# Substitutions in a minibinder against an ANTAR domain-containing protein

The target is an ANTAR domain-containing protein from Actinomycetes.

Target sequence: MAGQLQLALNSRIIIEQAKGILAERLRITPDEAFVTLRRYARDHNHPLTGLAGDVIHGTARITGDG

Starting binder: SNPEIYEEIERLMYEAYRIAKRHARETGDEKMLEALEVYKLLIETDNFGLGYKVMRDIAEEIKDEEVKERLEEILEEVAALLEELAQ

Modelled complex:
Amino acid sequence: MAGQLQLALNSRIIIEQAKGILAERLRITPDEAFVTLRRYARDHNHPLTGLAGDVIHGTARITGDG
Amino acid sequence: SNPEIYEEIERLMYEAYRIAKRHARETGDEKMLEALEVYKLLIETDNFGLGYKVMRDIAEEIKDEEVKERLEEILEEVAALLEELAQ
Repeated sequence: MAGQLQLALNSRIIIEQAKGILAERLRITPDEAFVTLRRYARDHNHPLTGLAGDVIHGTARITGDG
Repeated sequence: SNPEIYEEIERLMYEAYRIAKRHARETGDEKMLEALEVYKLLIETDNFGLGYKVMRDIAEEIKDEEVKERLEEILEEVAALLEELAQ
């Protein structure tokens, strides 16, 4: 349980940071940024937390047009 | 397609959440309620594999056979969909 909680909390922190970056970059709300991020992750069968990490480190290309 | 599979997993896992949470509330099981909050966070972050394992452990603790059987049915469907994503 402790390890599962730690992973869940770390995932949320990383995703929240990526949401902020993406929201500012795309000039959308944080909620819209999350929808965009999750949709892209699911479309590419990519772990959401991993994609969020790529956004934070500037190694992902996610645009509002696709 | 992958988006449809993810949506179905999410739907099923939230259904399991509702069933288990109702049971935990009715029985006053505070420890199970805490585990369910971890489970919900895992769903919210698309950590579906680990979420599956957490709910499986929750279902094992449940003594009510009807509730347990319903959760196990849902988990079987989730497992099949997770396997499909892995191919």

All structures and binding outcomes here were predicted by computer, not measured.

## L42E and V54Q

Together, L42E and V54Q likely disfavored complex formation. Binder L42 on helix 2 had rested against target A8, and V54 on helix 3 against target Q4. Their polar replacements only grazed those residues, and binder V38, L41 and L50 each lost a contact, suggesting a loosened hydrophobic patch. The starting design remained the parent sequence.

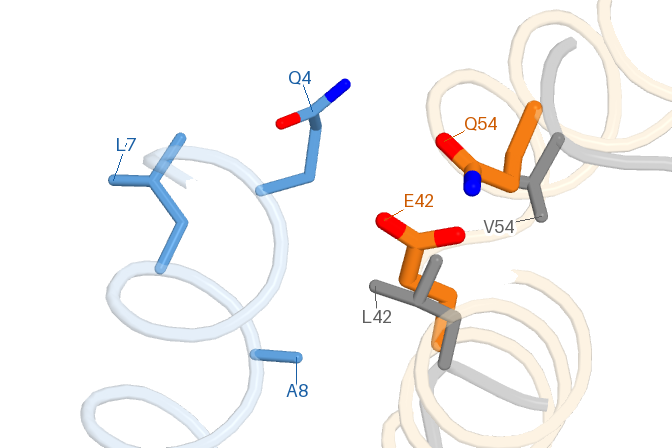
L42E and V54Q near target Q4, L7 and A8, with old side chains in gray, new ones in orange and target residues in blue. Throughout, dashed lines are the polar contacts of just the one model drawn; the text goes by what most predictions agree on, which may be fewer bonds.

## Y6L and D46Y

Carrying Y6L and D46Y, the modelled complex appeared far less stable than with the parent sequence. Y6, on binder helix 1, had lain against target R42 and hydrogen-bonded to target N45. D46, in the loop after helix 2, had touched target L48 and formed salt bridges with target R38 and R42. The mutant had no reliable pose, but losing both a hydroxyl and a negative charge here is a plausible cause.

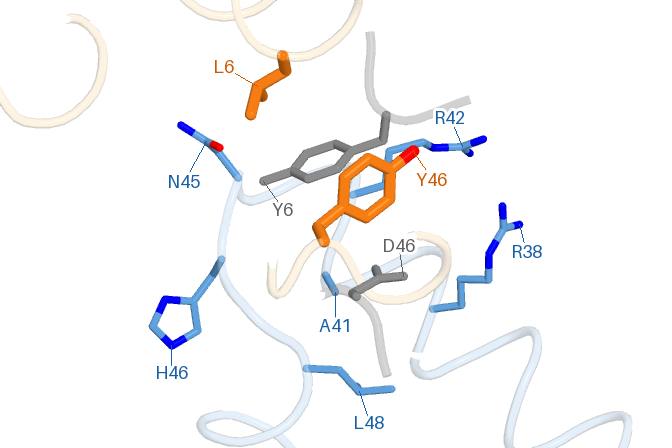
Y6L and D46Y with target R38, R42, N45 and L48.

## E10H and F48W

The predicted effect of E10H and F48W on binding was a large reduction. E10, on binder helix 1, had paired with target R38 and R42, while F48 on helix 3 only brushed that R42. No dependable pose emerged. A mostly neutral histidine would replace those salt bridges poorly, though the bulkier tryptophan may also have interfered.

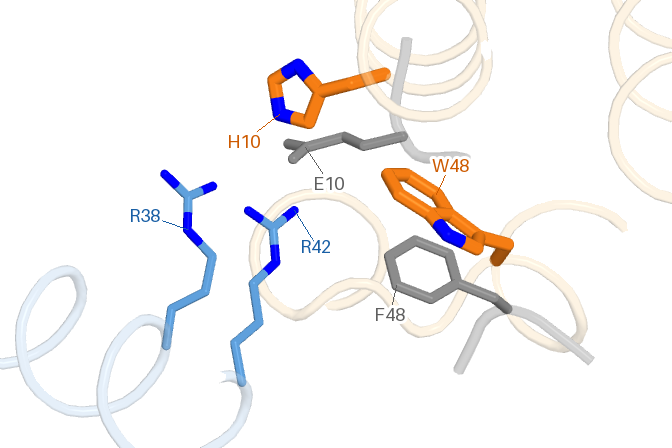
E10H and F48W beside target R38 and R42.

## E7S and D46I

E7S with D46I likely disfavored complex formation strongly, and the mutant could not be placed with confidence. Binder E7 on helix 1 had hardly reached target R42, so I suspect D46I more, since isoleucine cannot form salt bridges. Both substitutions, however, removed negative charge near the target's arginines.

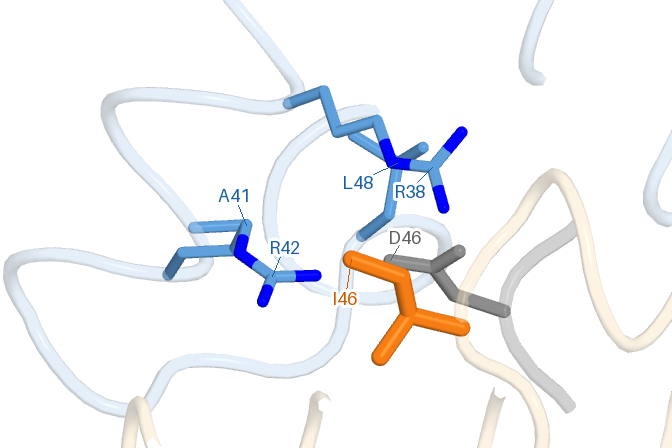
D46I with target R38, A41, R42 and L48.

## A35S and I62L

With A35S and I62L, the predicted complex appeared more stable than with the parent sequence. Binder position 35 on helix 2 only skimmed target M1 before and after, and loop position 62 made no lasting contact with the target. Binder L41 even lost its contact with target L9, so the contacts do not explain the gain. This mutant became the parent sequence.

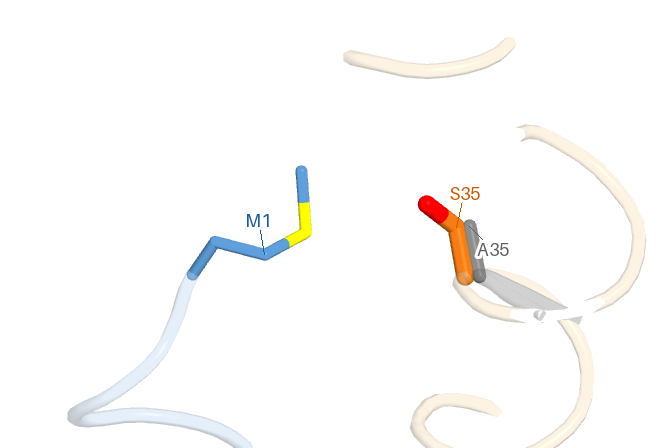
A35S next to target M1.

## N2V and E26R

The computed effect of N2V and E26R on binding was an improvement. At the start of binder helix 1, N2 had been only marginally in touch with target R42 and N45. Valine settled against that N45, and binder Y6 gained packing there too. A small nonpolar group may suit this edge, although E26R, away from the interface on the same helix, could have contributed. Both were carried forward.

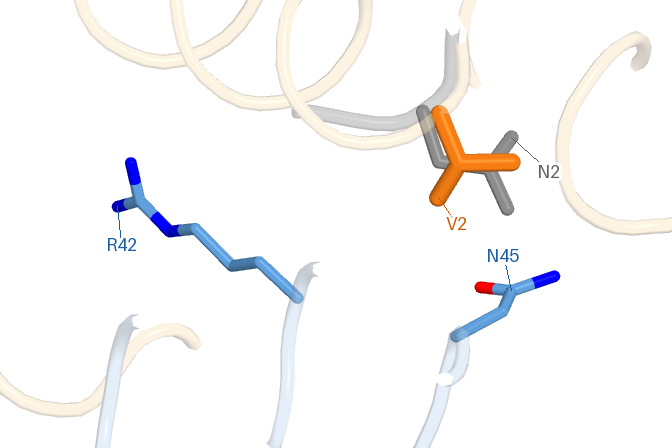
N2V near target R42 and N45.

## L42T and G49K

L42T and G49K likely favored complex formation, and both joined the parent sequence. Binder T42 kept only a faint contact with target A8, and position 49 on helix 3 had no steady target contact as glycine or lysine. Elsewhere, binder L50 gained packing on target A8 and binder D57 a hydrogen bond to target Q4, while binder V38 lost target M1 and Q4, and binder T45 lost target S11.

Replacing glycine may have steadied helix 3, but neither substitution was tested alone. Evidently leucine was dispensable at 42, so its loss need not explain the L42E mutant.

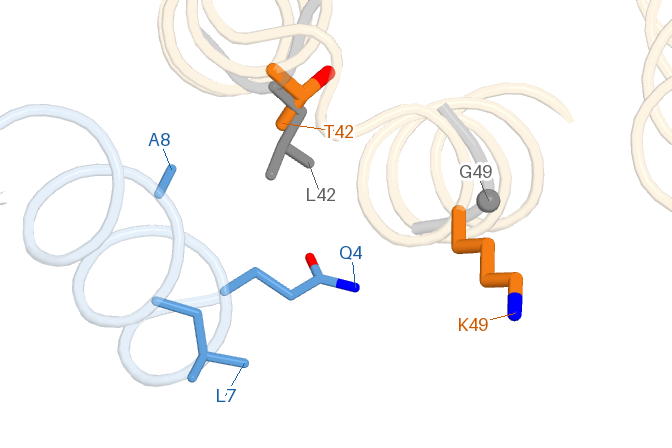
L42T and G49K with target Q4, L7 and A8.

## P3Q and Y6N

Carrying P3Q and Y6N, the modelled complex appeared much less stable than with the parent sequence. On binder helix 1, glutamine packed on target R42, which P3 by now scarcely reached. N6 also touched that arginine but lost tyrosine's hydrogen bond to target N45. Asparagine is probably too short to serve both residues, and it has no ring to lay against arginine.

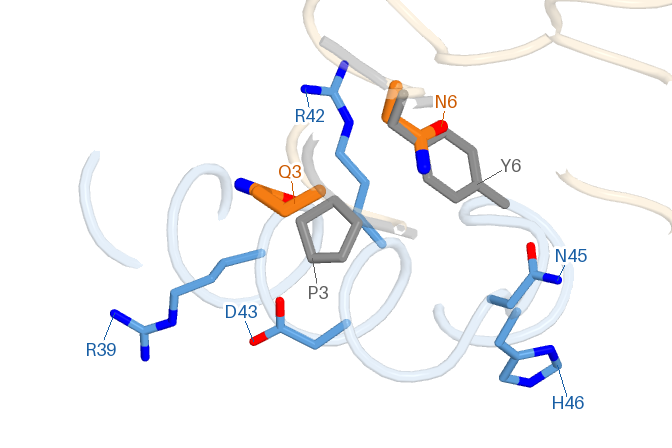
P3Q and Y6N with target R42, D43 and N45.

## Y6S and D46I

The predicted effect of Y6S and D46I on binding was a steep reduction. Binder S6 touched target R42 and hydrogen-bonded to its backbone, but gave up target N45. Binder I46 packed on target R38, A41 and R42 without aspartate's salt bridge. The pose shifted, adding backbone hydrogen bonds to target R38 while breaking the bond from binder N47 to target S11. The new contacts apparently could not replace the old anchors.

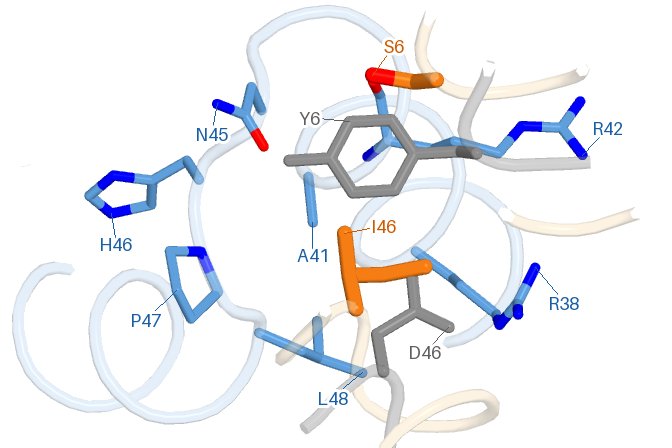
Y6S and D46I among target R38, A41, R42, N45 and L48.

## P3M and L41F

P3M with L41F likely disfavored complex formation by a wide margin. Binder M3 gained packing on target R42 and D43. On helix 2, however, L41 had fitted against target A8, L9 and R12, and phenylalanine kept only R12. Binder T45 also lost that arginine. A rigid, flat ring may fit this spot poorly.

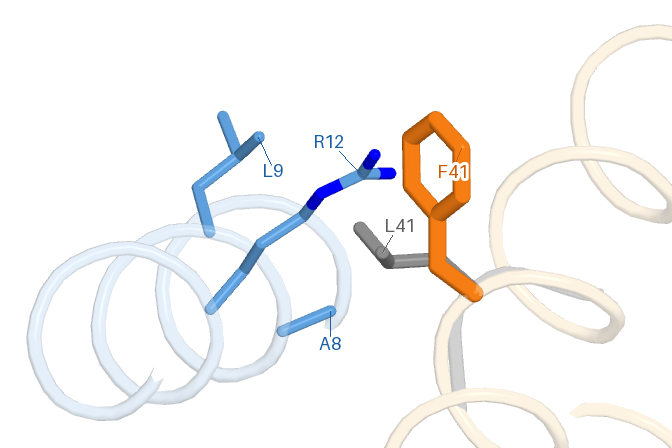
L41F against target A8, L9 and R12.

## L41M and D46N

With L41M and D46N, the predicted complex appeared far less stable than with the parent sequence, and no trustworthy pose was found. Methionine lacks the branching binder L41 had presented to target A8, L9 and R12. Asparagine keeps the size of binder D46 but not its charge for target R42. Either change could have been responsible.

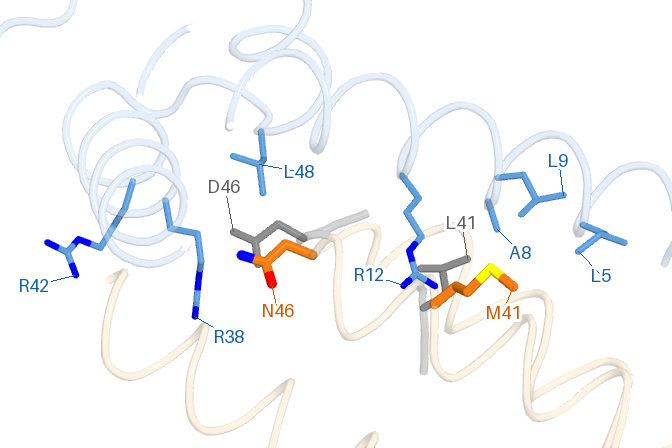
L41M and D46N with target A8, L9, R12, R38, R42 and L48.

## L41W and L85M

The computed effect of L41W and L85M on binding was a large reduction. Binder W41 kept all of leucine's partners and added target L5, while M85 on helix 4 retained the backbone hydrogen bond to target N45. Binder D46 regained a salt bridge with target R38, but binder T45 lost target R12. The contacts explain little of the drop, though tryptophan may have crowded the site.

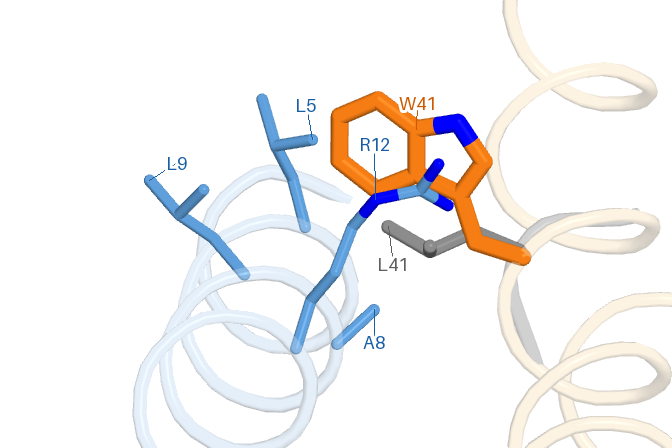
L41W with target L5, A8, L9 and R12.

## V2L and T45E

V2L and T45E likely disfavored complex formation. Binder L2 packed on target N45 as valine had. On helix 2, E45 kept threonine's contacts with target R12 and I15 and added a salt bridge to R12, but came close to the like-charged target E16. Binder L41 also lost all three of its partners. Repulsion and lost packing probably outweighed the new ion pair.

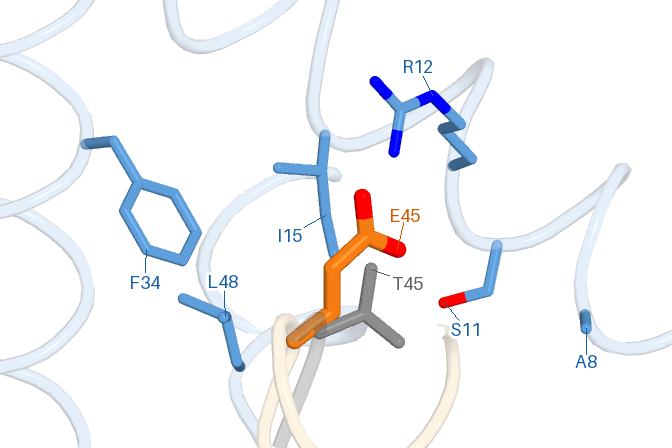
T45E near target S11, R12 and I15.

## V2P and S35H

Carrying V2P and S35H, the modelled complex appeared about as stable as with the parent sequence, which was retained. Binder position 2 still packed on target N45, and position 35, by now resting on target M1, stayed there as histidine. These peripheral sites seem to allow some variety.

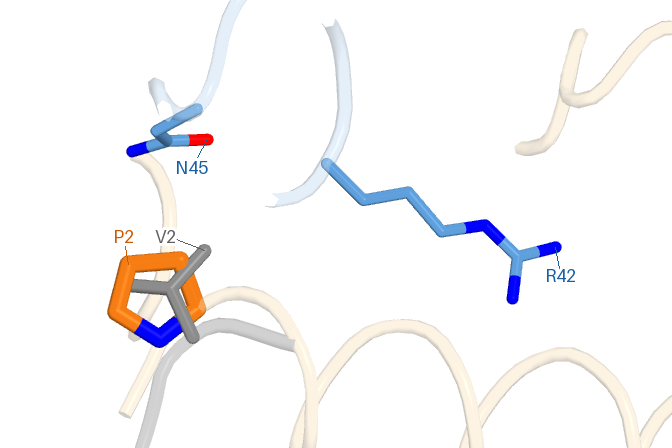
V2P beside target R42 and N45.

## P3L and L41E

The predicted effect of P3L and L41E on binding was a sharp reduction. Binder L3 packed on target R42 and D43, which proline had only grazed. Binder E41 formed a salt bridge with target R12 but left target A8 and L9. As with T45E, pairing with this arginine apparently did not make up for lost nonpolar packing.

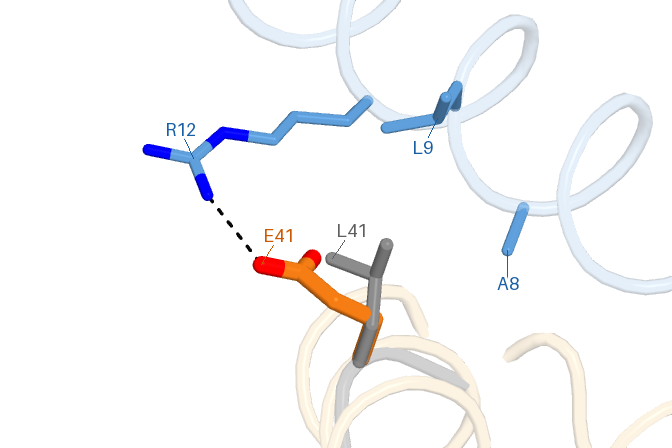
L41E with target A8, L9 and R12.

## V54M and L85F

V54M and L85F likely disfavored complex formation heavily. Binder M54 still touched target Q4, but its helix 3 neighbors suffered: L50 lost target L7 and A8, and D57 lost its hydrogen bond to target Q4. Binder F85 no longer made the backbone hydrogen bond to target N45. The larger side chains may have disturbed both ends of the interface.

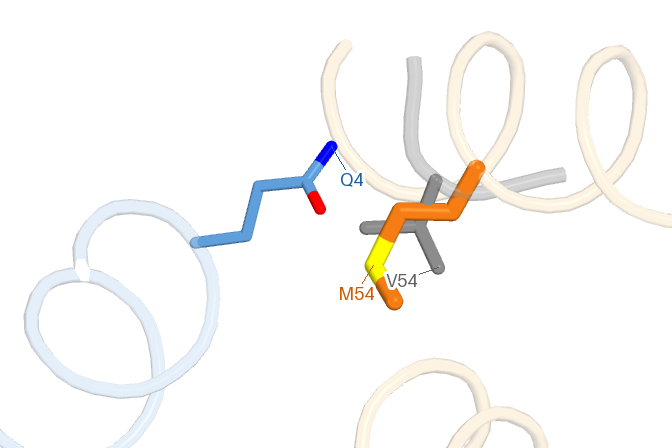
V54M next to target Q4.

## D46E and D57S

With D46E and D57S, the predicted complex appeared less stable than with the parent sequence. Binder E46 preserved the packing on target R38 and L48 and the salt bridge to target R42. Binder S57 lost the hydrogen bond to target Q4, and binder L50 slipped off target A8. The loss was milder than in mutants with an uncharged residue at 46, consistent with charge mattering there.

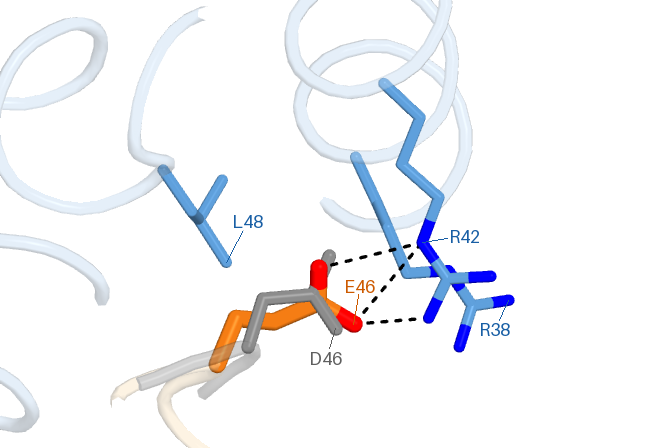
D46E with target R38, R42 and L48.

## E10Y and L41I

The computed effect of E10Y and L41I on binding was a large reduction. Binder Y10 packed on and hydrogen-bonded to target R38, but both of glutamate's salt bridges were gone. Binder I41 held target A8 and R12 but not L9. The hydrogen bond from binder Y6 to target N45 and the salt bridge from binder D46 to target R42 also vanished, suggesting that these polar contacts support one another.

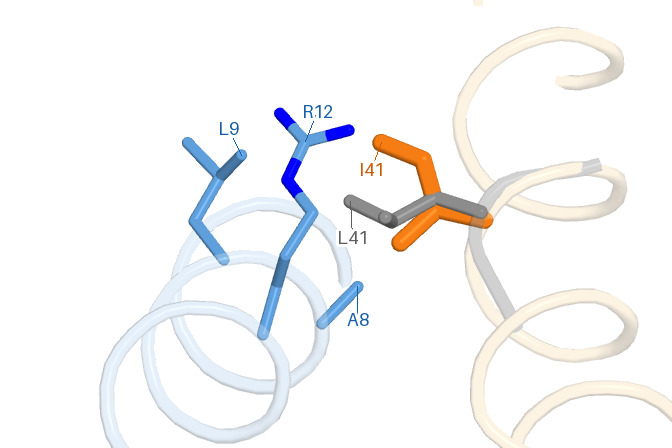
L41I against target A8, L9 and R12.

## What the predictions favor

The best design came from the L42T and G49K mutant, and also carried N2V, E26R, A35S and I62L. It had a confidently modelled interface and was predicted to bind far better than the starting design.

Final binder: SVPEIYEEIERLMYEAYRIAKRHARRTGDEKMLESLEVYKLTIETDNFKLGYKVMRDIAEELKDEEVKERLEEILEEVAALLEELAQ

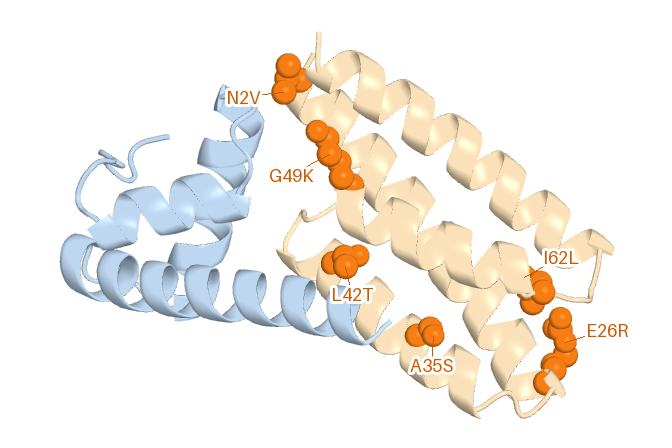
The final complex, with the target in pale blue, the binder in pale orange and side chains that differ from the start as orange spheres.

Substitutions came in pairs, so preferences at single positions are inferences. Facing target R38 and R42, the predictions favor acidic binder residues, E10 and D46, with Y6 spanning target R42 and N45. The backbone of binder L85 and a small nonpolar residue at 2, valine or proline, complete the contacts with target N45.

Along the target's first helix, they favor leucine at binder 41 against target A8, L9 and R12; every mutant that replaced it fared far worse. Around it sit binder V38 on target L5, uncharged T45 on target R12 and I15, and L50 and V54 near target Q4. Binder N47 and D57 supply hydrogen bonds to target S11 and Q4.

The predictions argue against neutralizing binder 10 or 46, shrinking Y6, enlarging 54 and 85 together, or placing glutamate at 41 or 45 to reach target R12. Every gain left the central anchors in place and changed peripheral or noncontacting positions.